Substitutions in a minibinder against the Penicillium translationally-controlled tumor protein homolog

The binder covers a surface of the Penicillium translationally-controlled tumor protein homolog where helical segments meet several loops. Leucine, valine, proline and methionine side chains make part of this surface nonpolar, while aspartates, histidines and serines supply most of its polar groups. The binder is a helical miniprotein of 93 residues. All structures and changes in binding described here come from computational prediction, and none was measured in the laboratory.

Target sequence: MIIFKDIISGDELCSSTFEIAPAKDCPILLETDCRKYLKRKNEDFALEGANPSAEDAEEEGGEGESTMVHDIEDQFRLVWLKEEDGLKPSKKDFTSHLKSYVKKILKKLEEEKASAETIAEFKAGAAGALKKISGNYDNYDVMMGESMDGDAMHVLIDFREDGVTPFATLWKHGLKETKV

Starting binder sequence: MSENDEILERLIEFIEKSSSIKDFSTDIKEKFVEDLAFEIIDAYENGNPPKNFKEIQKRIDEKYKDNIESFQLSQIFVAAVLKYRKLKEELKQ

In silico complex, binder last:
Amino acid sequence: MIIFKDIISGDELCSSTFEIAPAKDCPILLETDCRKYLKRKNEDFALEGANPSAEDAEEEGGEGESTMVHDIEDQFRLVWLKEEDGLKPSKKDFTSHLKSYVKKILKKLEEEKASAETIAEFKAGAAGALKKISGNYDNYDVMMGESMDGDAMHVLIDFREDGVTPFATLWKHGLKETKV
Amino acid sequence: MSENDEILERLIEFIEKSSSIKDFSTDIKEKFVEDLAFEIIDAYENGNPPKNFKEIQKRIDEKYKDNIESFQLSQIFVAAVLKYRKLKEELKQ
């Protein structure tokens, strides 16, 4: 099994158990379908016996300590920046973040001596990826990794054209593979 | 130690680690981190979150505009609010 970690924060963001593949219109963006399900508080399957998880998800009209989560969100303890909580960045601020993020990824690739082909792929696709994300921003649910490092990758959740299948978007060059 | 004192201490420690403020002078960094942590705690204890978040961010952005860009402050603020909420849940048990 392969774990995909954020090259900036080291957070685990996805794994090979998800069918991750390049987006057809932007090959430096990776996509995977997700599932949503209802999760009760204290059903966190990570590191049992540790401190209680402080899950801040909005409850869907109930006080039964249940919330709707995405499978990728739950498995990797992603932190949802909910708009109803006032935590989703504005389009302007997020676009500024993305421009800064692209520069950080390129710097990281150069420092780690990534292949010329890898750097060229990233440079060739970066403007298109920025345009795609910014142009679609209002449709995204925005998530951070477990460390809540705002300079790192944000995992973006949208719905497929069927309107019911959620999917996640991640930056190919912002991930590092770890075999476990 | 009171609940709010523990939350304040841990929230300050969390905010201090942000890469966006690593280049602040020691004096500016300490004031920024304390101001942000106090504003978040006060917002939940005495204010009306999330409605007061924009006002808080505006005040801090104006005070520190020579040190930090608005999008960077927004990132730190969001992370700090989320950390505060996690700390509150941890201490409720």
């Amino acid at each position: 099994m392969i774990i995909f970690k954020d090259i900036i924060s080291g957070d685990e963001l996805c794994s090979s158990t998800f069918e991750i593949a390049p987006a057809k219109d932007c090959p430096i963006l990776l996509e995977t379908d997700c599932r949503k399900y209802l999760k009760r508080k204290n059903e966190d399957f990570a590191l049992e016996g540790a401190n209680p998880s402080a899950e801040d998800a909005e409850e869907e009209g109930g006080e039964g300590e249940s919330t709707m989560v995405h499978d990728i969100e739950d498995q990797f303890r992603l932190v949802w920046l909910k708009e109803e909580d006032g935590l989703k960045p504005s389009k302007k601020d997020f676009t500024s973040h993305l421009k800064s993020y692209v520069k950080k990824i390129l710097k990281k690739l150069e420092e780690e001596k990534a292949s010329a082909e890898t750097i060229a792929e990233f440079k060739a696709g970066a403007a298109g990826a920025l345009k795609k994300i910014s142009g679609n921003y209002d449709n995204y649910d925005v998530m951070m990794g477990e460390s809540m490092d705002g300079d790192a990758m944000h995992v973006l959740i949208d719905f497929r054209e069927d309107g019911v299948t959620p999917f996640a978007t991640l930056w190919k060059h912002g991930l590092k593979e770890t075999k476990v | 130690m009171s609940e709010n004192d523990e939350i304040l201490e841990r929230l300050i420690e969390f905010i201090e680690k942000s890469s966006s403020i690593k280049d602040f002078s020691t004096d500016i960094k300490e004031k920024f981190v304390e101001d942000l942590a106090f504003e978040i705690i006060d917002a939940y204890e005495n204010g009306n979150p999330p409605k007061n978040f924009k006002e808080i961010q505006k005040r801090i952005d104006e005070k520190y505009k020579d040190n930090i860009e608005s999008f960077q402050l927004s990132q730190i603020f969001v992370a700090a609010v989320l950390k505060y909420r996690k700390l509150k849940e941890e201490l409720k048990q």

In the starting model, helix 4 of the binder provides most of the interface. Its F71 lies against target D93, S96, H97 and S100, and its Q75 hydrogen-bonds to target H97 and the backbone of G150. Further along, binder V78, V81 and L82 gather around target L87, and binder R85 forms a salt bridge with target D85. Outside this helix, binder F14 rests on target M148, binder S19 and S20 hydrogen-bond to target D151, and binder P50 and F53 cover the target stretch from D85 to L87. Every substitution is made in the binder, and each trial is compared with the parent, meaning the best design up to that point.

In the first trial, S70G likely leaves complex formation unaffected. S70, in helix 4, only grazes target D93, and glycine does the same. The serine hydroxyl appears to add little to the interface, and the greater backbone flexibility of glycine carries no evident cost here. The starting design remains the parent.

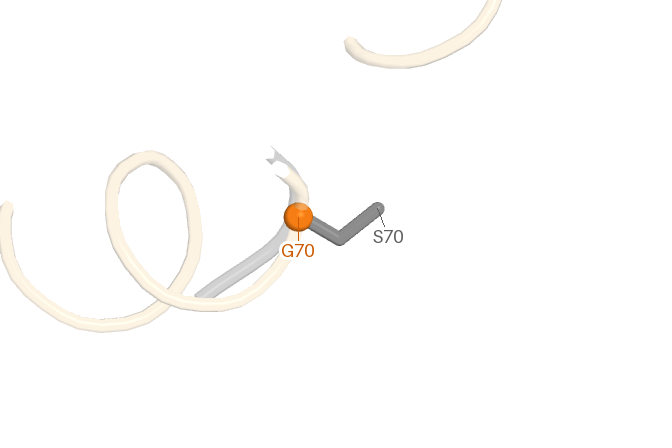
The S70G site, with no target residue near enough to draw; in close-ups the old side chain is gray, the new one orange and any target residues blue. In every panel, a dashed line is a polar contact in that particular model; the text counts only contacts that most of the models share.

The F14Y/V78M variant of trial 2 is predicted to bind much more weakly than the parent. In helix 1, F14 packs against target M148, whereas tyrosine instead hydrogen-bonds to the backbone of target S147. In helix 4, V78 sits on target L81 and L87, while the longer methionine keeps L87 and exchanges L81 for P89. Either change could disturb a close nonpolar fit, and the trial cannot divide the loss between them. Neither is kept.

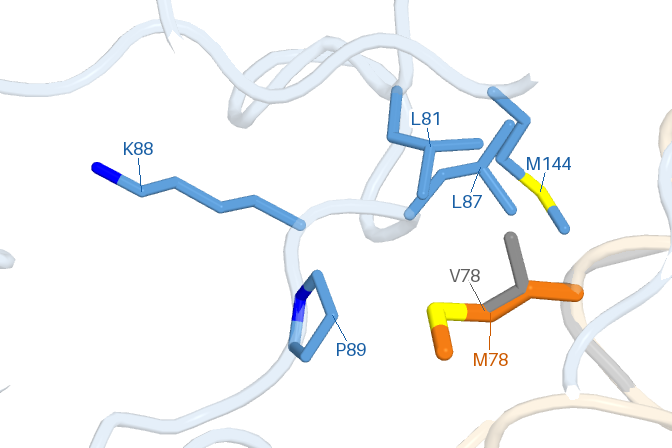
V78M with target L81, L87, K88, P89 and M144.

For V78W, in trial 3, the predicted binding outlook is strongly negative. Tryptophan gives up the contact with target L81 and spreads across G86, L87 and P89. Elsewhere, binder S74 gains a hydrogen bond to target D93, and binder F53 loses target G86. Since this substitution is made alone, the loss traces to position 78, where an indole ring is probably too bulky for the space that valine occupies. The parent is unchanged.

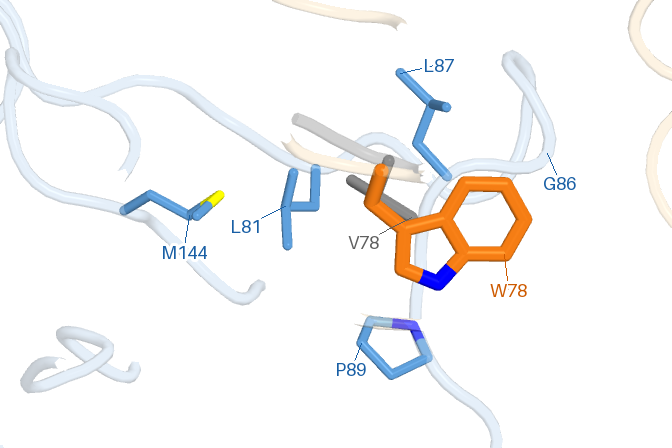
V78W with target L81, G86, L87, P89 and M144.

Trial 4 sets L82V against the parent, and the predicted advantage in binding goes to the variant. L82, in helix 4, contacts target V79, L87 and M148, and valine retains V79 and M148. The binder shifts on the target, so that its A79 replaces its K83 against target M148, its S19 gains a hydrogen bond to target D149, and its F53 leaves target G86. A shorter side chain that is still nonpolar may allow the helix to settle more comfortably beside target M148. The L82V design becomes the parent.

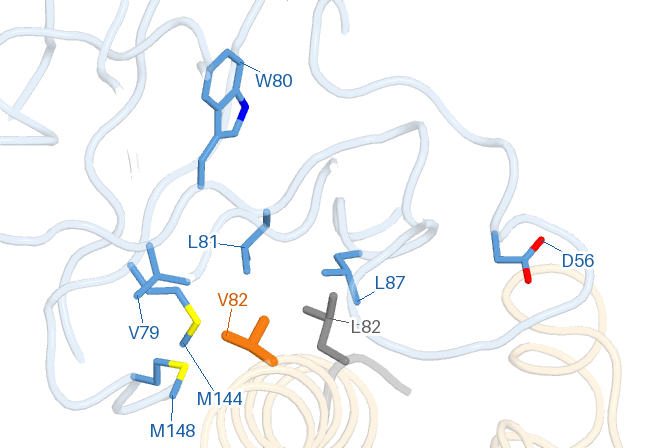
L82V with nearby target residues, including V79, L81, L87, M144 and M148.

In trial 5, E89Q likely has no appreciable effect on complex formation. Neither the glutamate nor its neutral amide counterpart makes a lasting target contact from this position late in helix 4. The pose moves, restoring the contact of binder F53 with target G86 and breaking the hydrogen bond from binder S19 to target D149. The negative charge seems to matter little, and the parent keeps E89.

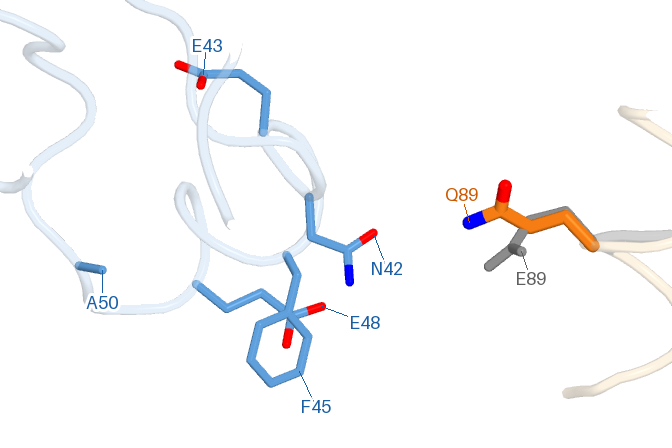
E89Q with target N42, E43, F45, E48 and A50.

Trial 6 introduces V78W into the L82V parent, and this variant is expected to bind far more weakly than that parent. Tryptophan again loses target L81 and lies on L87 and P89. The binder shifts and picks up a hydrogen bond from its S74 to target D93, along with packing of its A79 on target M144 and its K83 on target M148. These additions do not compensate, so a longer list of contacts need not mean a better interface. Shortening residue 82 apparently makes no useful room for a large ring at 78, and valine stays.

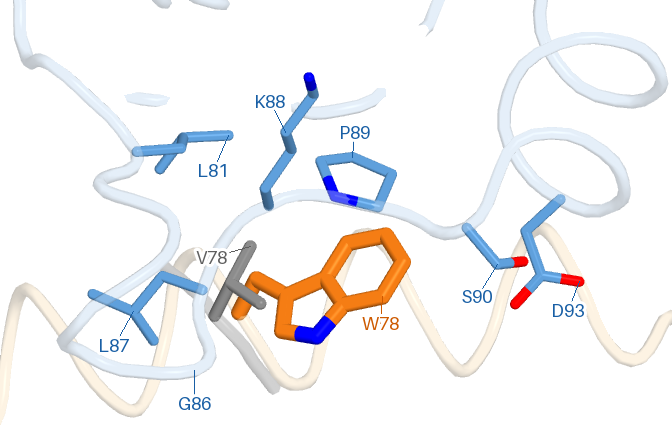
V78W in the L82V background, with target L81, G86, L87, K88, P89, S90 and D93.

The predicted binding outlook for F71Y/Q75M, in trial 7, is positive. Both positions lie in helix 4. Tyrosine keeps the ring's contacts with target D93, S96 and H97 but no longer reaches S100. At position 75, glutamine's hydrogen bonds to target H97 and the G150 backbone give way to methionine packing against target P89, F94, H97 and H154. As the pose adjusts, binder S74 packs against and hydrogen-bonds to target D93, and binder F53 regains target G86. The links from binder S19 to target D149 and from binder A79 to target M148 disappear.

A flexible, nonpolar methionine suits a site lined with rings, and it avoids the cost of stripping water from an amide. This is a plausible source of the gain, although neither substitution is tested alone and the credit belongs to the pair. Both are carried forward, making F71Y/Q75M/L82V the parent.

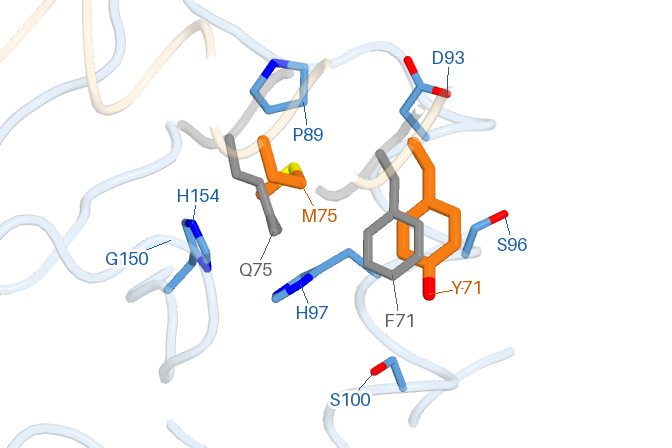
F71Y and Q75M with target P89, D93, S96, H97, S100, G150 and H154.

Trial 8 compares I21K/P50K with the parent, and the computed result is a tie in binding. Loop residue 21 has no persistent target contact as either isoleucine or lysine. P50, in helix 3, rests on target D85 and G86, while lysine keeps D85 and hydrogen-bonds to the backbone of target E84. Binder S19 and S20 lose their hydrogen bonds to target D151, which instead forms a salt bridge with binder K22. Binder F53 also gains target L87, and binder M75 trades target H154 for G150. The exchanges may roughly cancel, and the pair is not adopted.

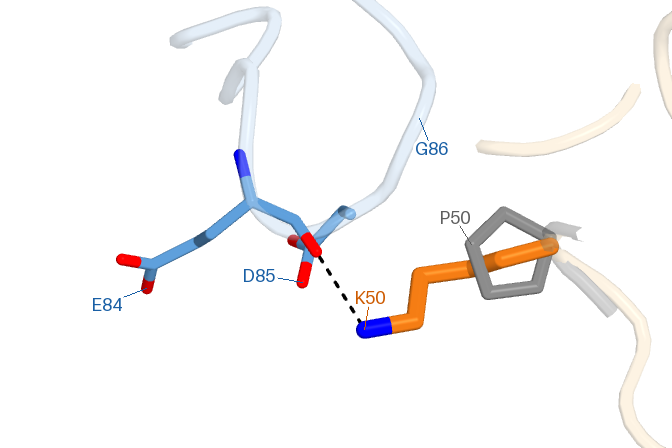
P50K with target E84, D85 and G86.

In trial 9, F14L likely disfavors complex formation. The phenylalanine ring lies against target M148, but leucine only brushes S147 and M148. Nonpolar character alone therefore seems insufficient at this helix 1 position. The reach and flat face of the ring, a common partner for methionine sulfur, probably matter as well. The tyrosine of trial 2 also lost this packing, though its effect was not isolated. F14 is retained.

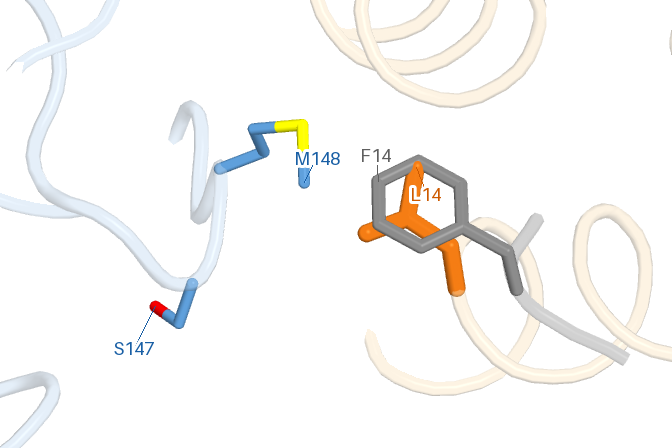
F14L with target S147 and M148.

The S74H variant of trial 10 is predicted to bind more weakly than the parent. S74, in helix 4, sits against target D93 and hydrogen-bonds to it. Histidine loses both interactions and leans on target P89 instead. A small hydroxyl seems well placed to meet the carboxylate at short range, whereas the larger imidazole, although able to form hydrogen bonds, makes none to the target here. The substitution is dropped.

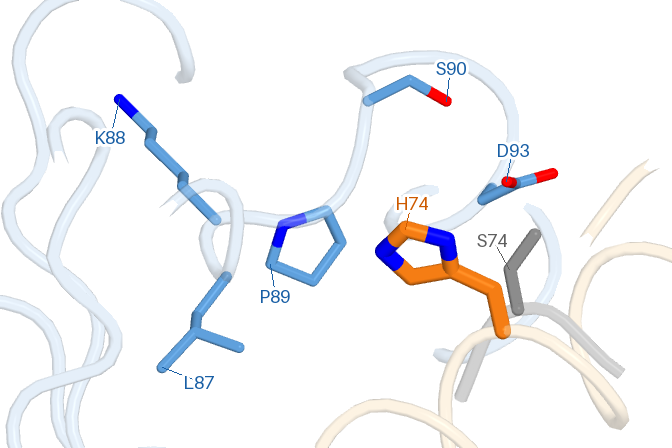
S74H with target L87, K88, P89, S90 and D93.

For S19L/S74K, in trial 11, the computed binding outlook is negative. Leucine at loop position 19 cannot reproduce serine's hydrogen bond to target D151 and finds no stable contact. Lysine at 74 lies along target P89 and D93, but it forms neither a hydrogen bond nor a salt bridge with the aspartate despite its opposite charge. Both serine interactions are removed together, so their shares are uncertain, although trial 10 suggests that the change at 74 could be enough. The parent keeps both serines.

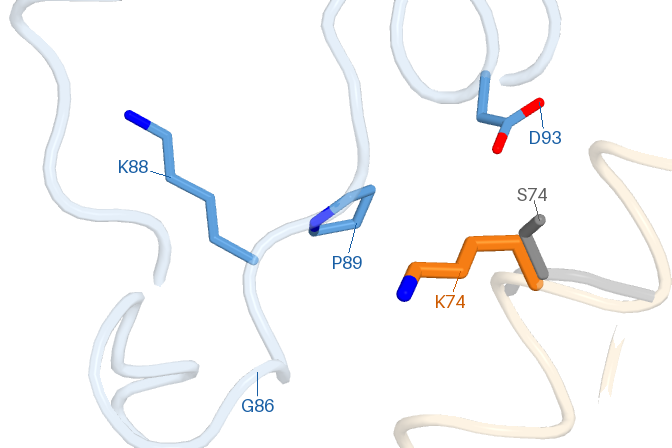
S74K with target G86, K88, P89 and D93.

Trial 12 matches R85A against the parent, with predicted binding about even. The arginine, in helix 4, packs against target D85 and forms a salt bridge with it, and alanine retains no lasting contact. The lost contacts do not anticipate this outcome. One possible reason is that salt bridges near solvent often yield little net energy, because water already stabilizes the separate charges. With no gain from the change, R85 remains.

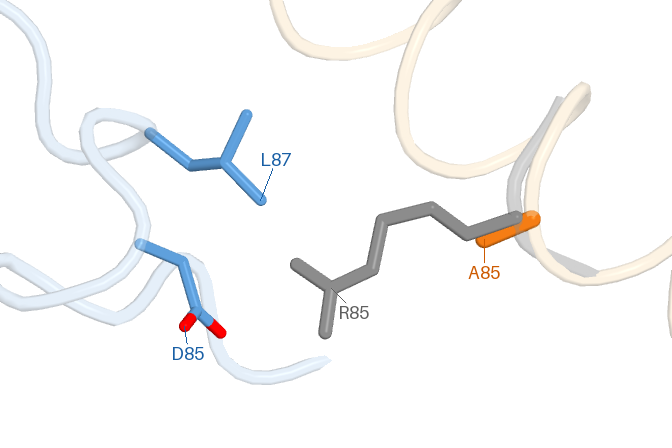
R85A with target D85 and L87.

In trial 13, Y71Q/V78F likely works against complex formation. Glutamine at 71 preserves the contacts with target D93, S96 and H97 and adds a hydrogen bond to S100. At 78, where the parent's valine touches target L87, phenylalanine extends over L87, K88 and P89. Binder M75 meanwhile leaves target H154 and gains D93 and G150. Excess bulk at 78 would agree with the tryptophan trials, but removal of the aromatic ring at 71 may also contribute. Neither substitution is carried forward.

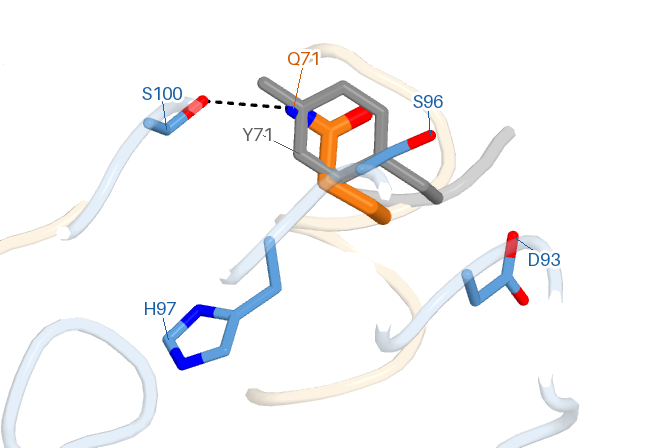
Y71Q with target D93, S96, H97 and S100.

The E89D variant of trial 14 is expected to bind on par with the parent. Glutamate makes only marginal contact with target K41, and the shorter aspartate does likewise. Together with E89Q, this suggests a peripheral position where modest changes of charge or length matter little. The parent stays as it is.

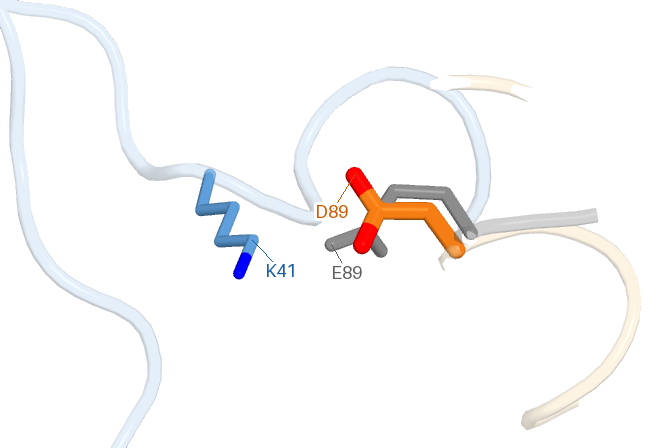
E89D with target K41.

The predicted binding outlook for S19A/Y71H, in trial 15, is neutral. Alanine removes the hydrogen bond from position 19 to target D151 and leaves only a glancing contact. Histidine at 71 covers the same target residues as tyrosine, namely D93, S96 and H97. Unless the two effects offset each other, the S19 hydrogen bond is dispensable and a smaller aromatic ring serves at 71. That reading also points toward position 74 as the main problem in trial 11. The pair is not adopted.

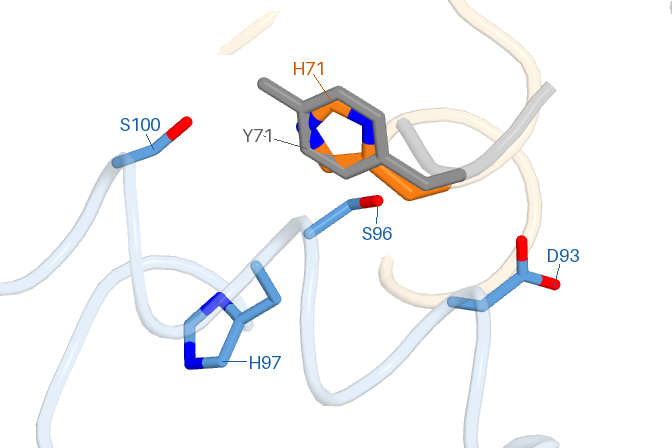
Y71H with target D93, S96, H97 and S100.

Trial 16 compares P50K alone with the parent, and modelled binding is a tie. Proline's packing on target D85 and G86 is lost, and here lysine finds no consistent partner. Binder R85 also stops packing against target D85. The hydrogen bond to target E84 seen in trial 8 does not recur, and, as with R85A, contacts around target D85 appear to contribute little. P50 is kept.

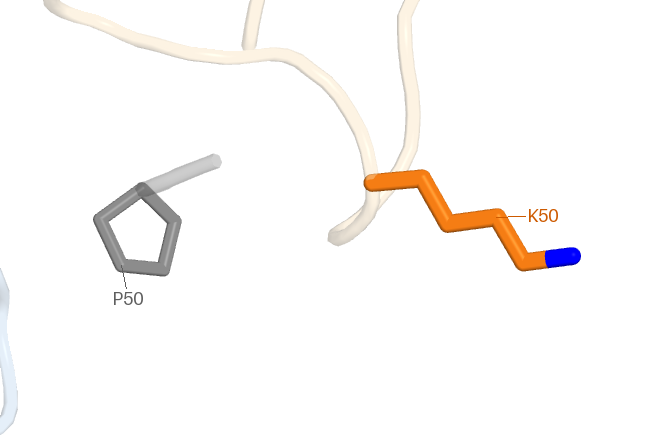
P50K, with the old binder superimposed on the new pose and no target residue near enough to draw.

In trial 17, Y71L/V82P likely disfavors complex formation by a wide margin. Leucine at 71 keeps target D93 and S96 but loses H97. Proline at 82 touches target V79, L87 and M148, where the parent's valine touches V79, M144 and M148. Further losses include the hydrogen bond from binder S20 to target D151, the packing of binder S74 on target D93, and that of binder M75 on target F94. Proline lacks the backbone amide hydrogen needed within a helix, so distortion of helix 4 is a reasonable explanation, though its effect cannot be separated from that of Y71L. Both are discarded.

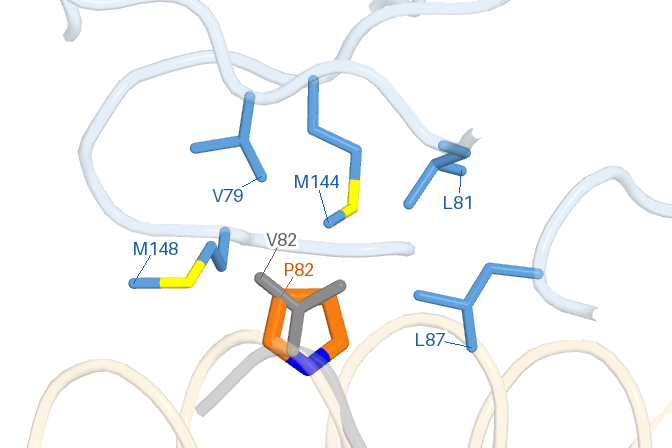
V82P with target V79, L81, L87, M144 and M148.

The best design overall is F71Y/Q75M/L82V, which combines the substitutions of trials 4 and 7. It is predicted to bind better than the starting design, and its interface is modelled with confidence.

Final binder sequence: MSENDEILERLIEFIEKSSSIKDFSTDIKEKFVEDLAFEIIDAYENGNPPKNFKEIQKRIDEKYKDNIESYQLSMIFVAAVVKYRKLKEELKQ

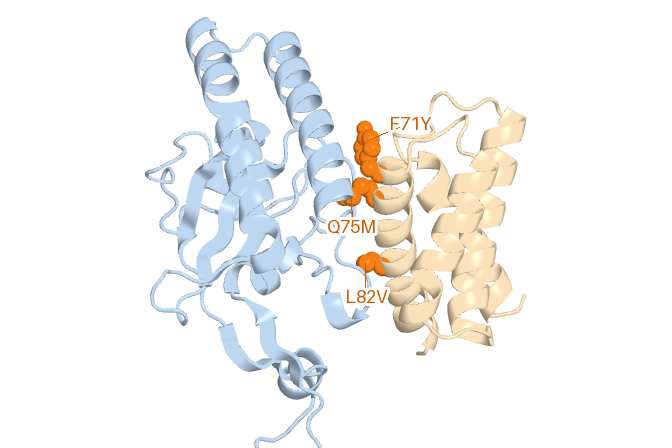
The whole final complex, with the target in pale blue, the binder in pale orange and the side chains that differ from the start as orange spheres.

Against this target, the predictions favor a regular helix 4 bearing nonpolar side chains of the appropriate size. Valine suits binder position 78, against target L87, and is preferred to leucine at 82, against target V79, M144 and M148. Methionine at 75, reaching target P89, F94, H97 and H154, is favored together with tyrosine at 71, where histidine also appears tolerated. Beside these, the predictions favor a small hydrogen-bonding serine at 74 for target D93 and a phenylalanine at 14 for target M148.

Binder positions 21, 50, 70, 85 and 89 accept the substitutions tried with little predicted effect, as apparently does 19 with alanine, so a modelled hydrogen bond or salt bridge is not necessarily an important one. The changes to avoid, according to the predictions, are bulky residues at 78, especially tryptophan, larger residues at 74 that give up the hydrogen bond, replacements at 14 that lose the packing on target M148, and probably proline within helix 4.